# Designing a nanobody against a Lichenibacterium DUF6883 protein

The target is a DUF6883 domain-containing protein from Lichenibacterium, possibly just one domain of it.

Target sequence: MAVVTHLGIDPPKVTHYLLDLTSPQGRGKATFFLARGFSRDRPEEFALALVRQAFAGWPGDSLTVPDAVKHRITGPIACPDGTKPTILTVWYIADGDTTAMLTTARPGRFKGV

Starting nanobody, numbered sequentially along its chain: QVQLVESGGGLVQAGGSLRLSCGASGTSFRIIEMGWYRQASGKQRELVASIDDDGTTEYADSVKGRFTISRDNAKNTVYLQMNSLKPEDTAVYYCKALVRPGGGYAIYWGQGTQVTVSS

Predicted starting complex, target first:
């Protein structure tokens, strides 16, 4: 029997945060991803790129927290400009759930663990 | 639900060859990417090779030139041809797939197949 993990990305996480230059908390991330050719007009393209990045490194660095597990994945993301920069994605899965939800994505790597 | 079934593992002498297969079956799914990962005793699971739906491949440096990943889209199956095997290739080899079942994305792992390379 195969072990399965479902991956989820809330659409507003993409359109109103990670690719949104007007989001105060997301502007730095949006600057990075938009410069690589991702677009708010094509959010599914970005979502797939994030999911592929997570797939390649899954389960990554797992951290047990109260009532959940966080999976921290450091690895390259394939971008529309042809580059593959290293990013960190963080996924959260509540105890008893089978879906890990994206909490953030940013350039660079997780240090320390 | 999707099932991944690995086959082709076994015992082989150093310098020999093996071919692993991983078939995906189920209802209402599309394969986005498949790959092989391995775990030697006492070590973390590592990428060996992967292939996506465009045919783009990736290989670990330790297997480049010796291993070849390929796919048969009609059968939802990937193959790993392993040549010039070394004792260091001894591990459990896992098939891993990224699929789109209906409306979301999911990561599936196979149960693994043992490859043992004797010197």
């Amino acid at each position: 029997m195969a072990v399965v993990t479902h991956l989820g990305i809330d659409p507003p996480k993409v359109t109103h945060y990670l690719l949104d230059l007007t989001s105060p908390q997301g502007r730095g991330k949006a600057t990075f991803f938009l410069a690589r050719g991702f677009s708010r007009d094509r959010p599914e393209e970005f979502a797939l790129a994030l999911v592929r990045q997570a797939f390649a490194g899954w389960p990554g660095d797992s951290l047990t927290v109260p009532d959940a597990v966080k999976h921290r994945i450091t690895g390259p993301i394939a971008c529309p400009d042809g580059t593959k920069p290293t990013i960190l994605t963080v996924w959260y899965i509540a105890d008893g759930d089978t879906t890990a939800m994206l909490t953030t994505a940013r350039p660079g790597r997780f240090k320390g663990v | 639900q999707v099932q991944l079934v690995e086959s082709g593992g076994g015992l082989v002498q150093a310098g020999g060859s093996l071919r692993l297969s991983c078939g995906a079956s189920g209802t209402s799914f599309r394969i986005i990417e498949m790959g092989w990962y391995r775990q030697a005793s006492g070590k973390q699971r590592e990428l060996v090779a992967s292939i996506d739906d465009d045919g783009t491949t990736e290989y670990a440096d330790s297997v480049k030139g010796r291993f070849t990943i390929s796919r048969d889209n009609a059968k939802n199956t990937v193959y790993l041809q392993m040549n010039s095997l070394k004792p260091e290739d001894t591990a459990v080899y896992y098939c891993k797939a990224l699929v789109r079942p209906g409306g979301g994305y999911a990561i599936y792992w196979g149960q693994g197949t043992q490859v043992t390379v004797s010197s």

Every structure and every verdict on binding here comes from a computed prediction, not a measurement.

## Step 1

What happens when the nanobody receives I32L in CDR1 and R100S in CDR3?

The pair is predicted to leave the complex about as stable as before, so the starting design remains the baseline. Ile32 only grazes the target's Leu48 and Arg52, while Leu32 hydrogen-bonds to that arginine through its backbone. Neither arginine nor serine at position 100 keeps a steady hold on the target. A salt bridge also appears between the binder's Glu58 and the target's Lys84, but the new contacts bring no net gain.

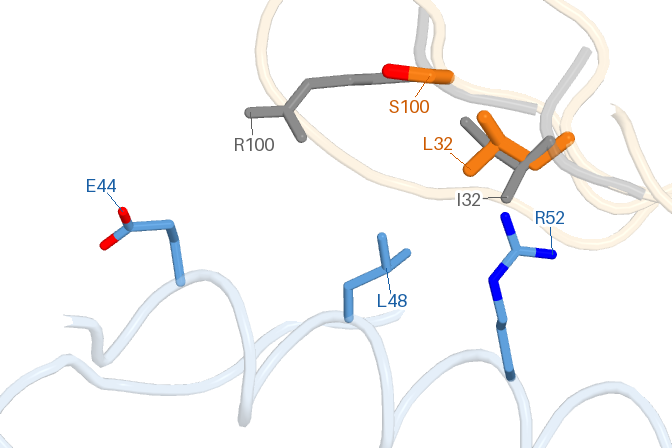
I32L and R100S near the target's Glu44, Leu48 and Arg52, with old side chains in gray, new ones in orange and target residues in blue. Dashes in these pictures mark polar contacts in a single prediction; only those that persist from model to model count as bonds in the text.

## Step 2

How does the design respond to I32V in CDR1 with Y105R in CDR3?

These substitutions are predicted to destabilize the complex greatly, and no reliable binding arrangement emerges. In the baseline, Tyr105 lies against the target's Leu48 and Val51, and its backbone hydrogen-bonds to the backbone of target Leu7. A charged arginine probably suits that hydrophobic patch poorly. Ile32 is peripheral and so the less likely cause, though the two changes are not separated.

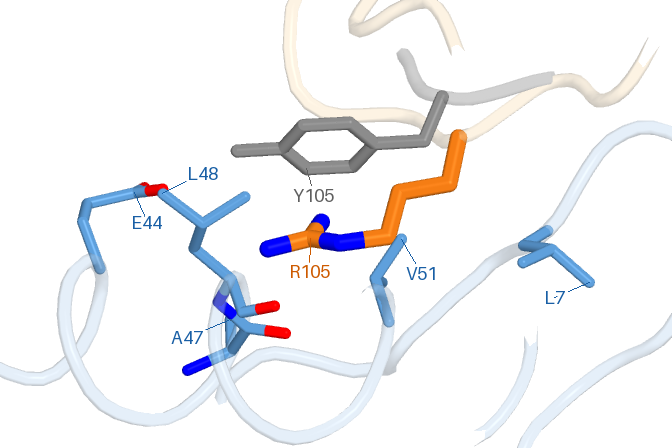
Y105R, overlaid on the baseline's pose, with the target's Leu7, Glu44, Ala47, Leu48 and Val51.

## Step 3

What follows from pairing E33Y in CDR1 with Y108M in CDR3?

A large destabilization is predicted. The binder's Glu33 forms a salt bridge with the target's Arg52 and rests against its Phe55. Tyr33 keeps the phenylalanine contact but has no charge to offer the arginine. Met108 meets target Val4 just as Tyr108 does, and the binder's Gln111 gains a contact with target Met1. The lost salt bridge is the most evident explanation, although the missing ring at 108 may also matter.

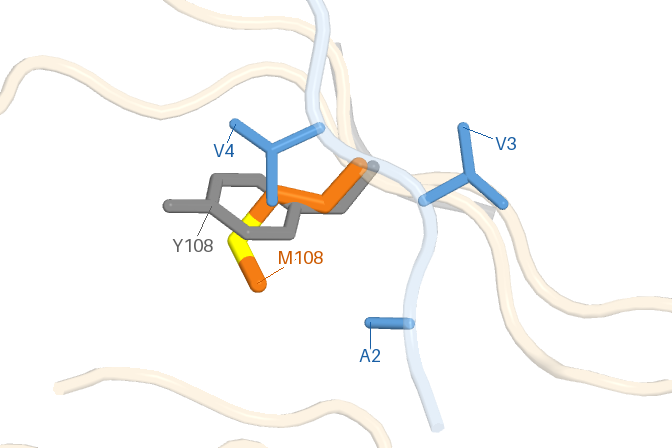
Y108M beside the target's Ala2, Val3 and Val4.

## Step 4

What is the effect of two serines, D53S in CDR2 and A106S in CDR3?

Predicted stability is essentially unchanged, and the baseline stays. The binder's Asp53 only brushes the target's Arg52, and Ser53 makes no lasting contact. Ala106 sits against the target's His6, where Ser106 keeps the contact and adds a hydrogen bond. Either both changes matter little or their effects cancel.

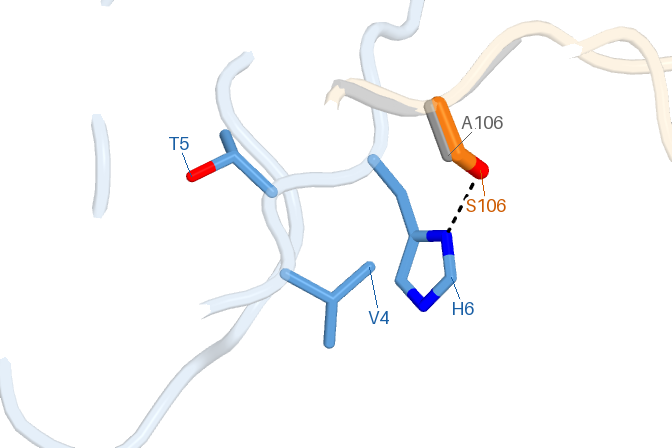
A106S with the target's Val4, Thr5 and His6.

## Step 5

How does CDR3 fare with L98S and Y105F together?

The complex is predicted to be strongly destabilized, and the nanobody cannot be placed with confidence. Leu98 normally nestles against Val51, Arg52 and Phe55 on a target helix. Serine is small and polar, so it would probably leave that surface poorly covered. Phe105 retains the aromatic ring and lacks only the hydroxyl, making it the milder change chemically, but it is not tested alone.

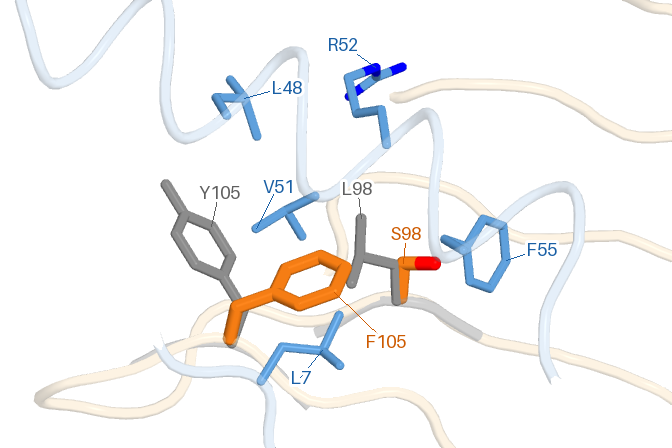
Y105F and L98S, overlaid on the baseline's pose, with the target's Leu7, Leu48, Val51, Arg52 and Phe55.

## Step 6

What does A106S do on its own?

It is predicted to destabilize the complex. Ser106 again touches the target's His6 and hydrogen-bonds to it, while the binder's Gln111 settles against target Met1. These contacts do not explain the decline, and they show that an extra hydrogen bond need not improve a design. Comparison with step 4 suggests that D53S offsets the serine's cost there.

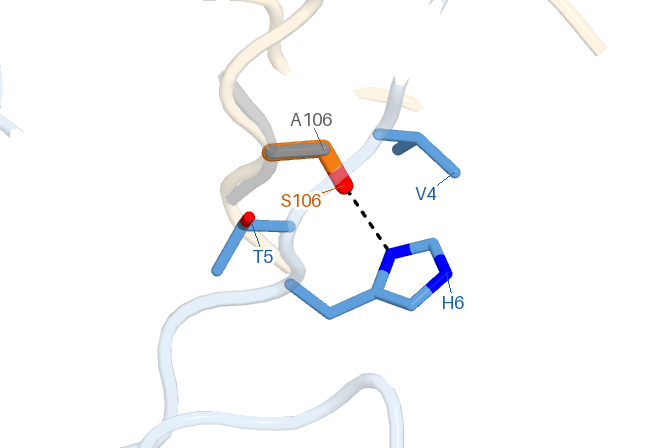
A106S alone, next to the target's Val4, Thr5 and His6.

## Step 7

What comes of making K96L and Y105S, both in CDR3?

The prediction is a severe destabilization, with no dependable model of the complex. The binder's Lys96 lies against the target's Phe55 and hydrogen-bonds to the backbone of Phe55 and Trp58, near the end of the helix. Leucine has no amino group to make those bonds. Ser105, meanwhile, lacks the ring that covers target Leu48 and Val51. Either loss could be responsible.

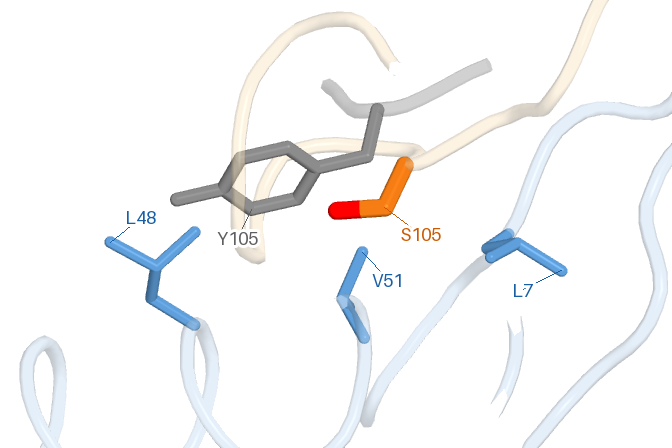
Y105S, overlaid on the baseline's pose, with the target's Leu7, Leu48 and Val51.

## Step 8

Where do E33V in CDR1 and I107A in CDR3 leave the design?

They are predicted to destabilize the complex heavily, and its arrangement becomes uncertain. The binder's Ile107 pairs backbone to backbone with the target's Thr5, while its side chain fits among target Leu7, Phe55 and Trp58. It thus links the target's strand to its helix, and alanine is probably too short to fill that space. Val33 also cannot form the salt bridge with target Arg52, so the cause may be shared.

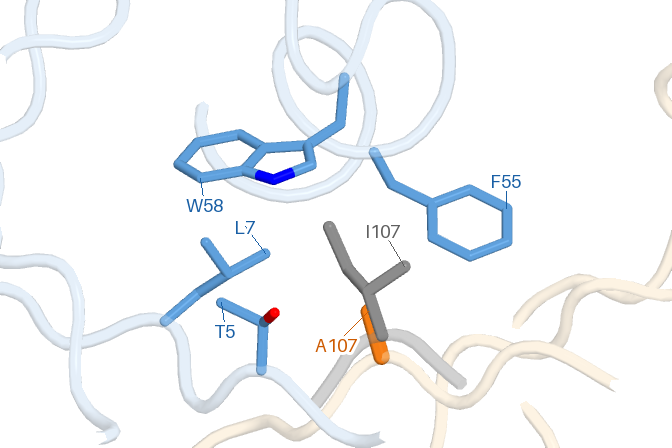
I107A with the target's Thr5, Leu7, Phe55 and Trp58.

## Step 9

What does the single CDR3 substitution L98E do?

By itself, it is predicted to destabilize the complex sharply, leaving no trustworthy binding geometry. Glutamate might seem a good partner for the target's Arg52, but Leu98 also covers target Val51 and Phe55. Burying a carboxylate against those nonpolar side chains probably costs more than any attraction repays. Together with step 5, this points to a need for hydrophobic bulk at 98.

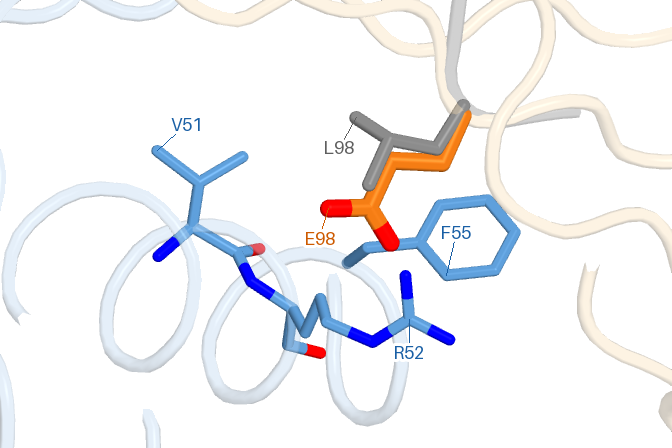
L98E, overlaid on the baseline's pose, with the target's Val51, Arg52 and Phe55.

## Step 10

How does an acid at CDR3 position 106, A106D, compare with alanine?

Aspartate is predicted to destabilize the complex substantially. Where Ala106 touches only the target's His6, Asp106 also reaches Val4 and hydrogen-bonds to the histidine. The salt bridge between binder Glu58 and target Lys84 appears too. The added contacts do not account for the result. One possibility is that a charge so close to the paired backbones loses too much contact with water.

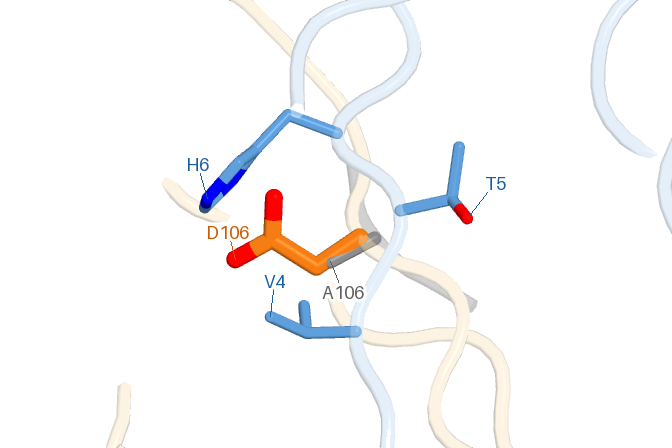
A106D against the target's Val4, Thr5 and His6.

## Step 11

What about two larger side chains, D52E in CDR2 and A106F in CDR3?

This combination is predicted to destabilize the complex. The binder's Asp52 is only loosely in touch with the target's Arg52, whereas the longer Glu52 lies against it and forms a salt bridge. The backbone of binder Ile32 also gains a hydrogen bond to that arginine. Phe106 rests on target His6, as alanine does. The contacts offer no clear cause, though the ring may be too bulky for its site.

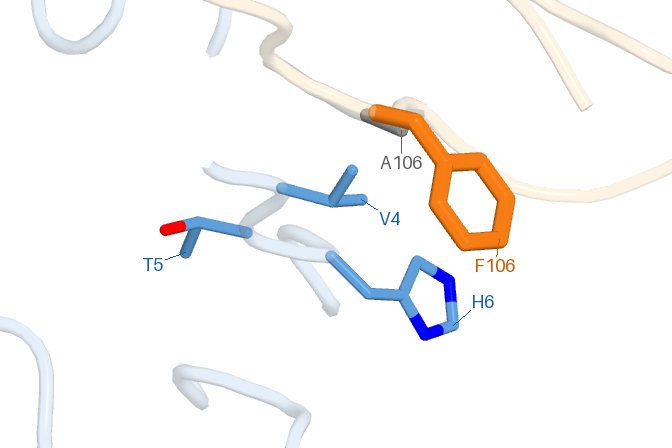
A106F near the target's Val4, Thr5 and His6.

## Step 12

What happens when A106S is combined with P101E, also in CDR3?

Together they are predicted to stabilize the complex, and this design becomes the baseline. Pro101 has no steady target contact, while Glu101 just reaches the target's His6. Ser106 makes its familiar hydrogen bond to the same histidine. Since A106S alone is unfavorable in step 6, P101E makes the difference, at least alongside the serine. So light a contact hardly explains the gain, and replacing the rigid proline may let the loop settle more comfortably.

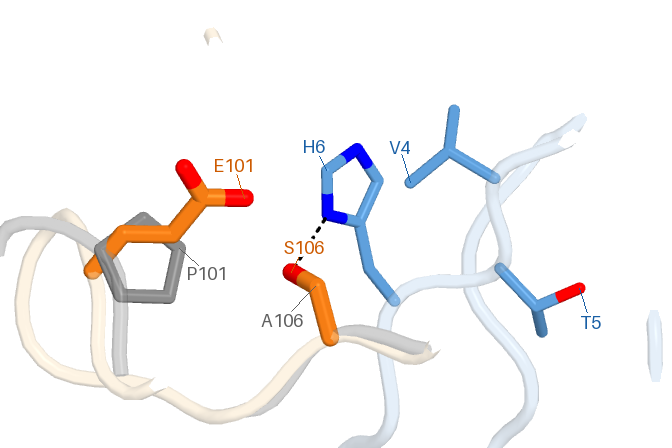
A106S and P101E with the target's Val4, Thr5 and His6.

## Step 13

How does the new baseline take E33H in CDR1 with I107V in CDR3?

A major destabilization is predicted, so neither substitution is kept. His33 still touches the target's Phe55 but loses the salt bridge to Arg52. Val107 preserves the backbone bond to target Thr5 and the contacts with Leu7 and Phe55, yet, being one carbon smaller than isoleucine, no longer reaches Trp58. Both losses plausibly contribute.

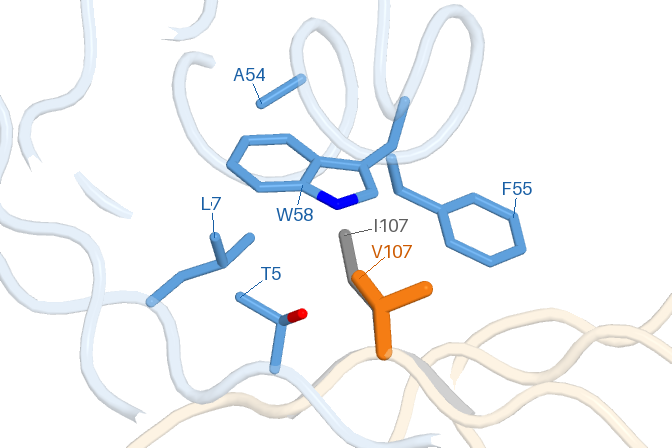
I107V among the target's Thr5, Leu7, Ala54, Phe55 and Trp58.

## Step 14

What does D53Y in CDR2 change?

It is predicted to stabilize the complex and joins the baseline. Before the substitution, the binder's Asp53 has come to form a salt bridge with the target's Arg52. Tyr53 makes no persistent target contact, and the neighboring binder residue Asp52 takes over the bridge. The benefit may therefore be indirect, with Asp52 the better-placed partner. This would also fit the apparent help from D53S in step 4.

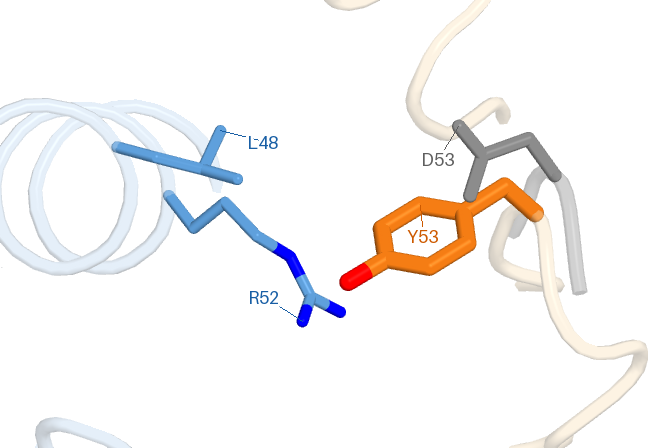
D53Y near the target's Leu48 and Arg52.

## Step 15

What results from the adjacent CDR1 substitutions E33D and M34A?

The pair is predicted to stabilize the complex, and both are carried forward. Unlike the tyrosine, valine and histidine tried at 33, aspartate retains the negative charge, keeping the salt bridge to the target's Arg52 as well as the contact with Phe55. Met34 has no steady target contact, while Ala34 lightly touches Phe55. Smaller side chains may allow a closer fit, but the gain cannot be assigned to either one.

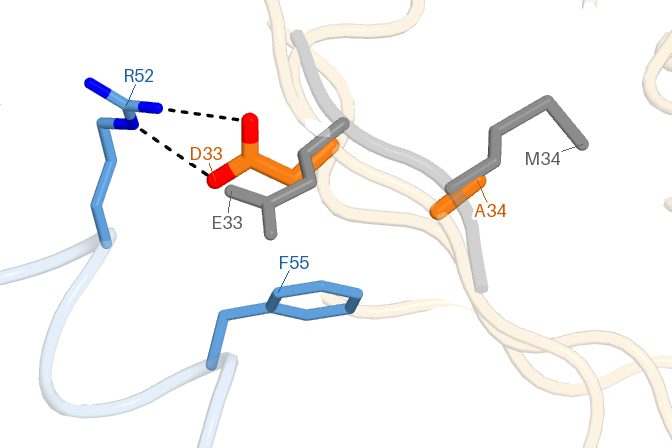
E33D and M34A with the target's Arg52 and Phe55.

## Step 16

How does threonine compare with isoleucine in the CDR3 substitution I107T?

Threonine is predicted to destabilize the complex greatly, and the baseline stands. Thr107 keeps the backbone pairing with the target's Thr5, adds a hydrogen bond to that residue's backbone and still touches Leu7 and Phe55. The binder's Tyr53 also comes to rest on target Arg52. Like Val107, however, Thr107 loses target Trp58. With no second substitution involved, this is the clearest sign that the site needs a nonpolar side chain large enough to fill it.

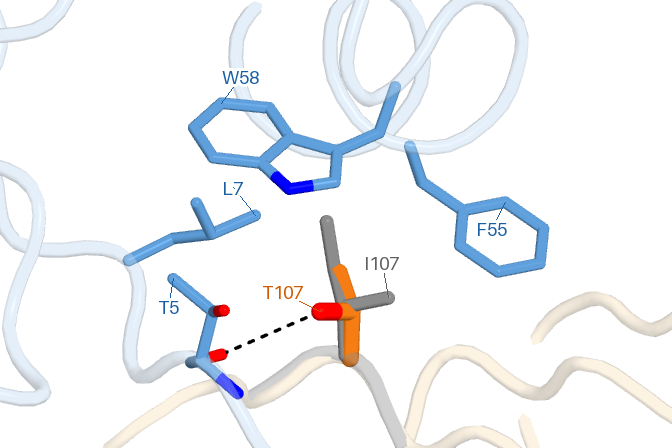
I107T with the target's Thr5, Leu7, Phe55 and Trp58.

## The resulting design

The best design comes from step 15 and carries E33D, M34A, D53Y, P101E and A106S. Its complex is modelled with confidence and is predicted to be far more stable than the starting one.

Final nanobody: QVQLVESGGGLVQAGGSLRLSCGASGTSFRIIDAGWYRQASGKQRELVASIDYDGTTEYADSVKGRFTISRDNAKNTVYLQMNSLKPEDTAVYYCKALVREGGGYSIYWGQGTQVTVSS

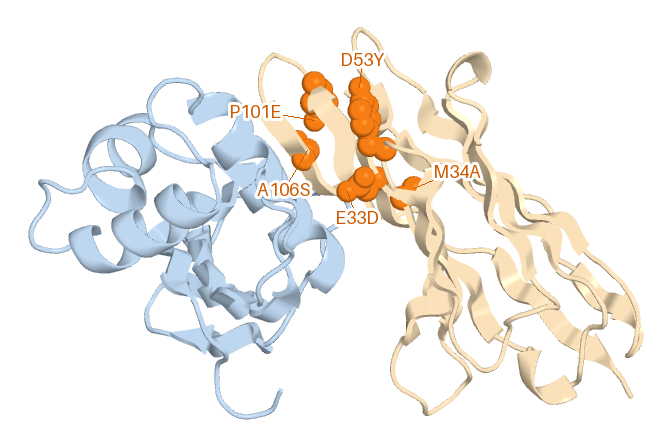
The whole final complex, with the target in pale blue, the binder in pale orange and side chains that differ from the start as orange spheres.

## What this target wants from a binder

The predictions favor a binder that runs alongside the target's N-terminal strand while covering the neighboring helix. The binder's Tyr105, Ile107 and Trp109 pair through their backbones with target Leu7, Thr5 and Val3, respectively. Binder Tyr108 rests on target Val4, and the framework's Arg45 and Trp109 meet target Met1.

Hydrophobic bulk is favored at binder positions 98 and 107, with leucine covering target Val51 and Phe55 and isoleucine reaching target Trp58. The binder's Tyr105, over target Leu48 and Val51, and its Lys96, bonded to the backbone of target Phe55 and Trp58, also look worth keeping, though neither is changed alone. Acids at binder positions 33 and 52 suit the target's Arg52, while position 53 does not need one. Position 106 appears to prefer a small, uncharged residue, with serine part of an improvement only alongside Glu101.

The predictions argue against charge at 98 or 106, a smaller or polar residue at 107, and probably any loss of the acid at 33. They also warn against trading nonpolar coverage for an extra hydrogen bond.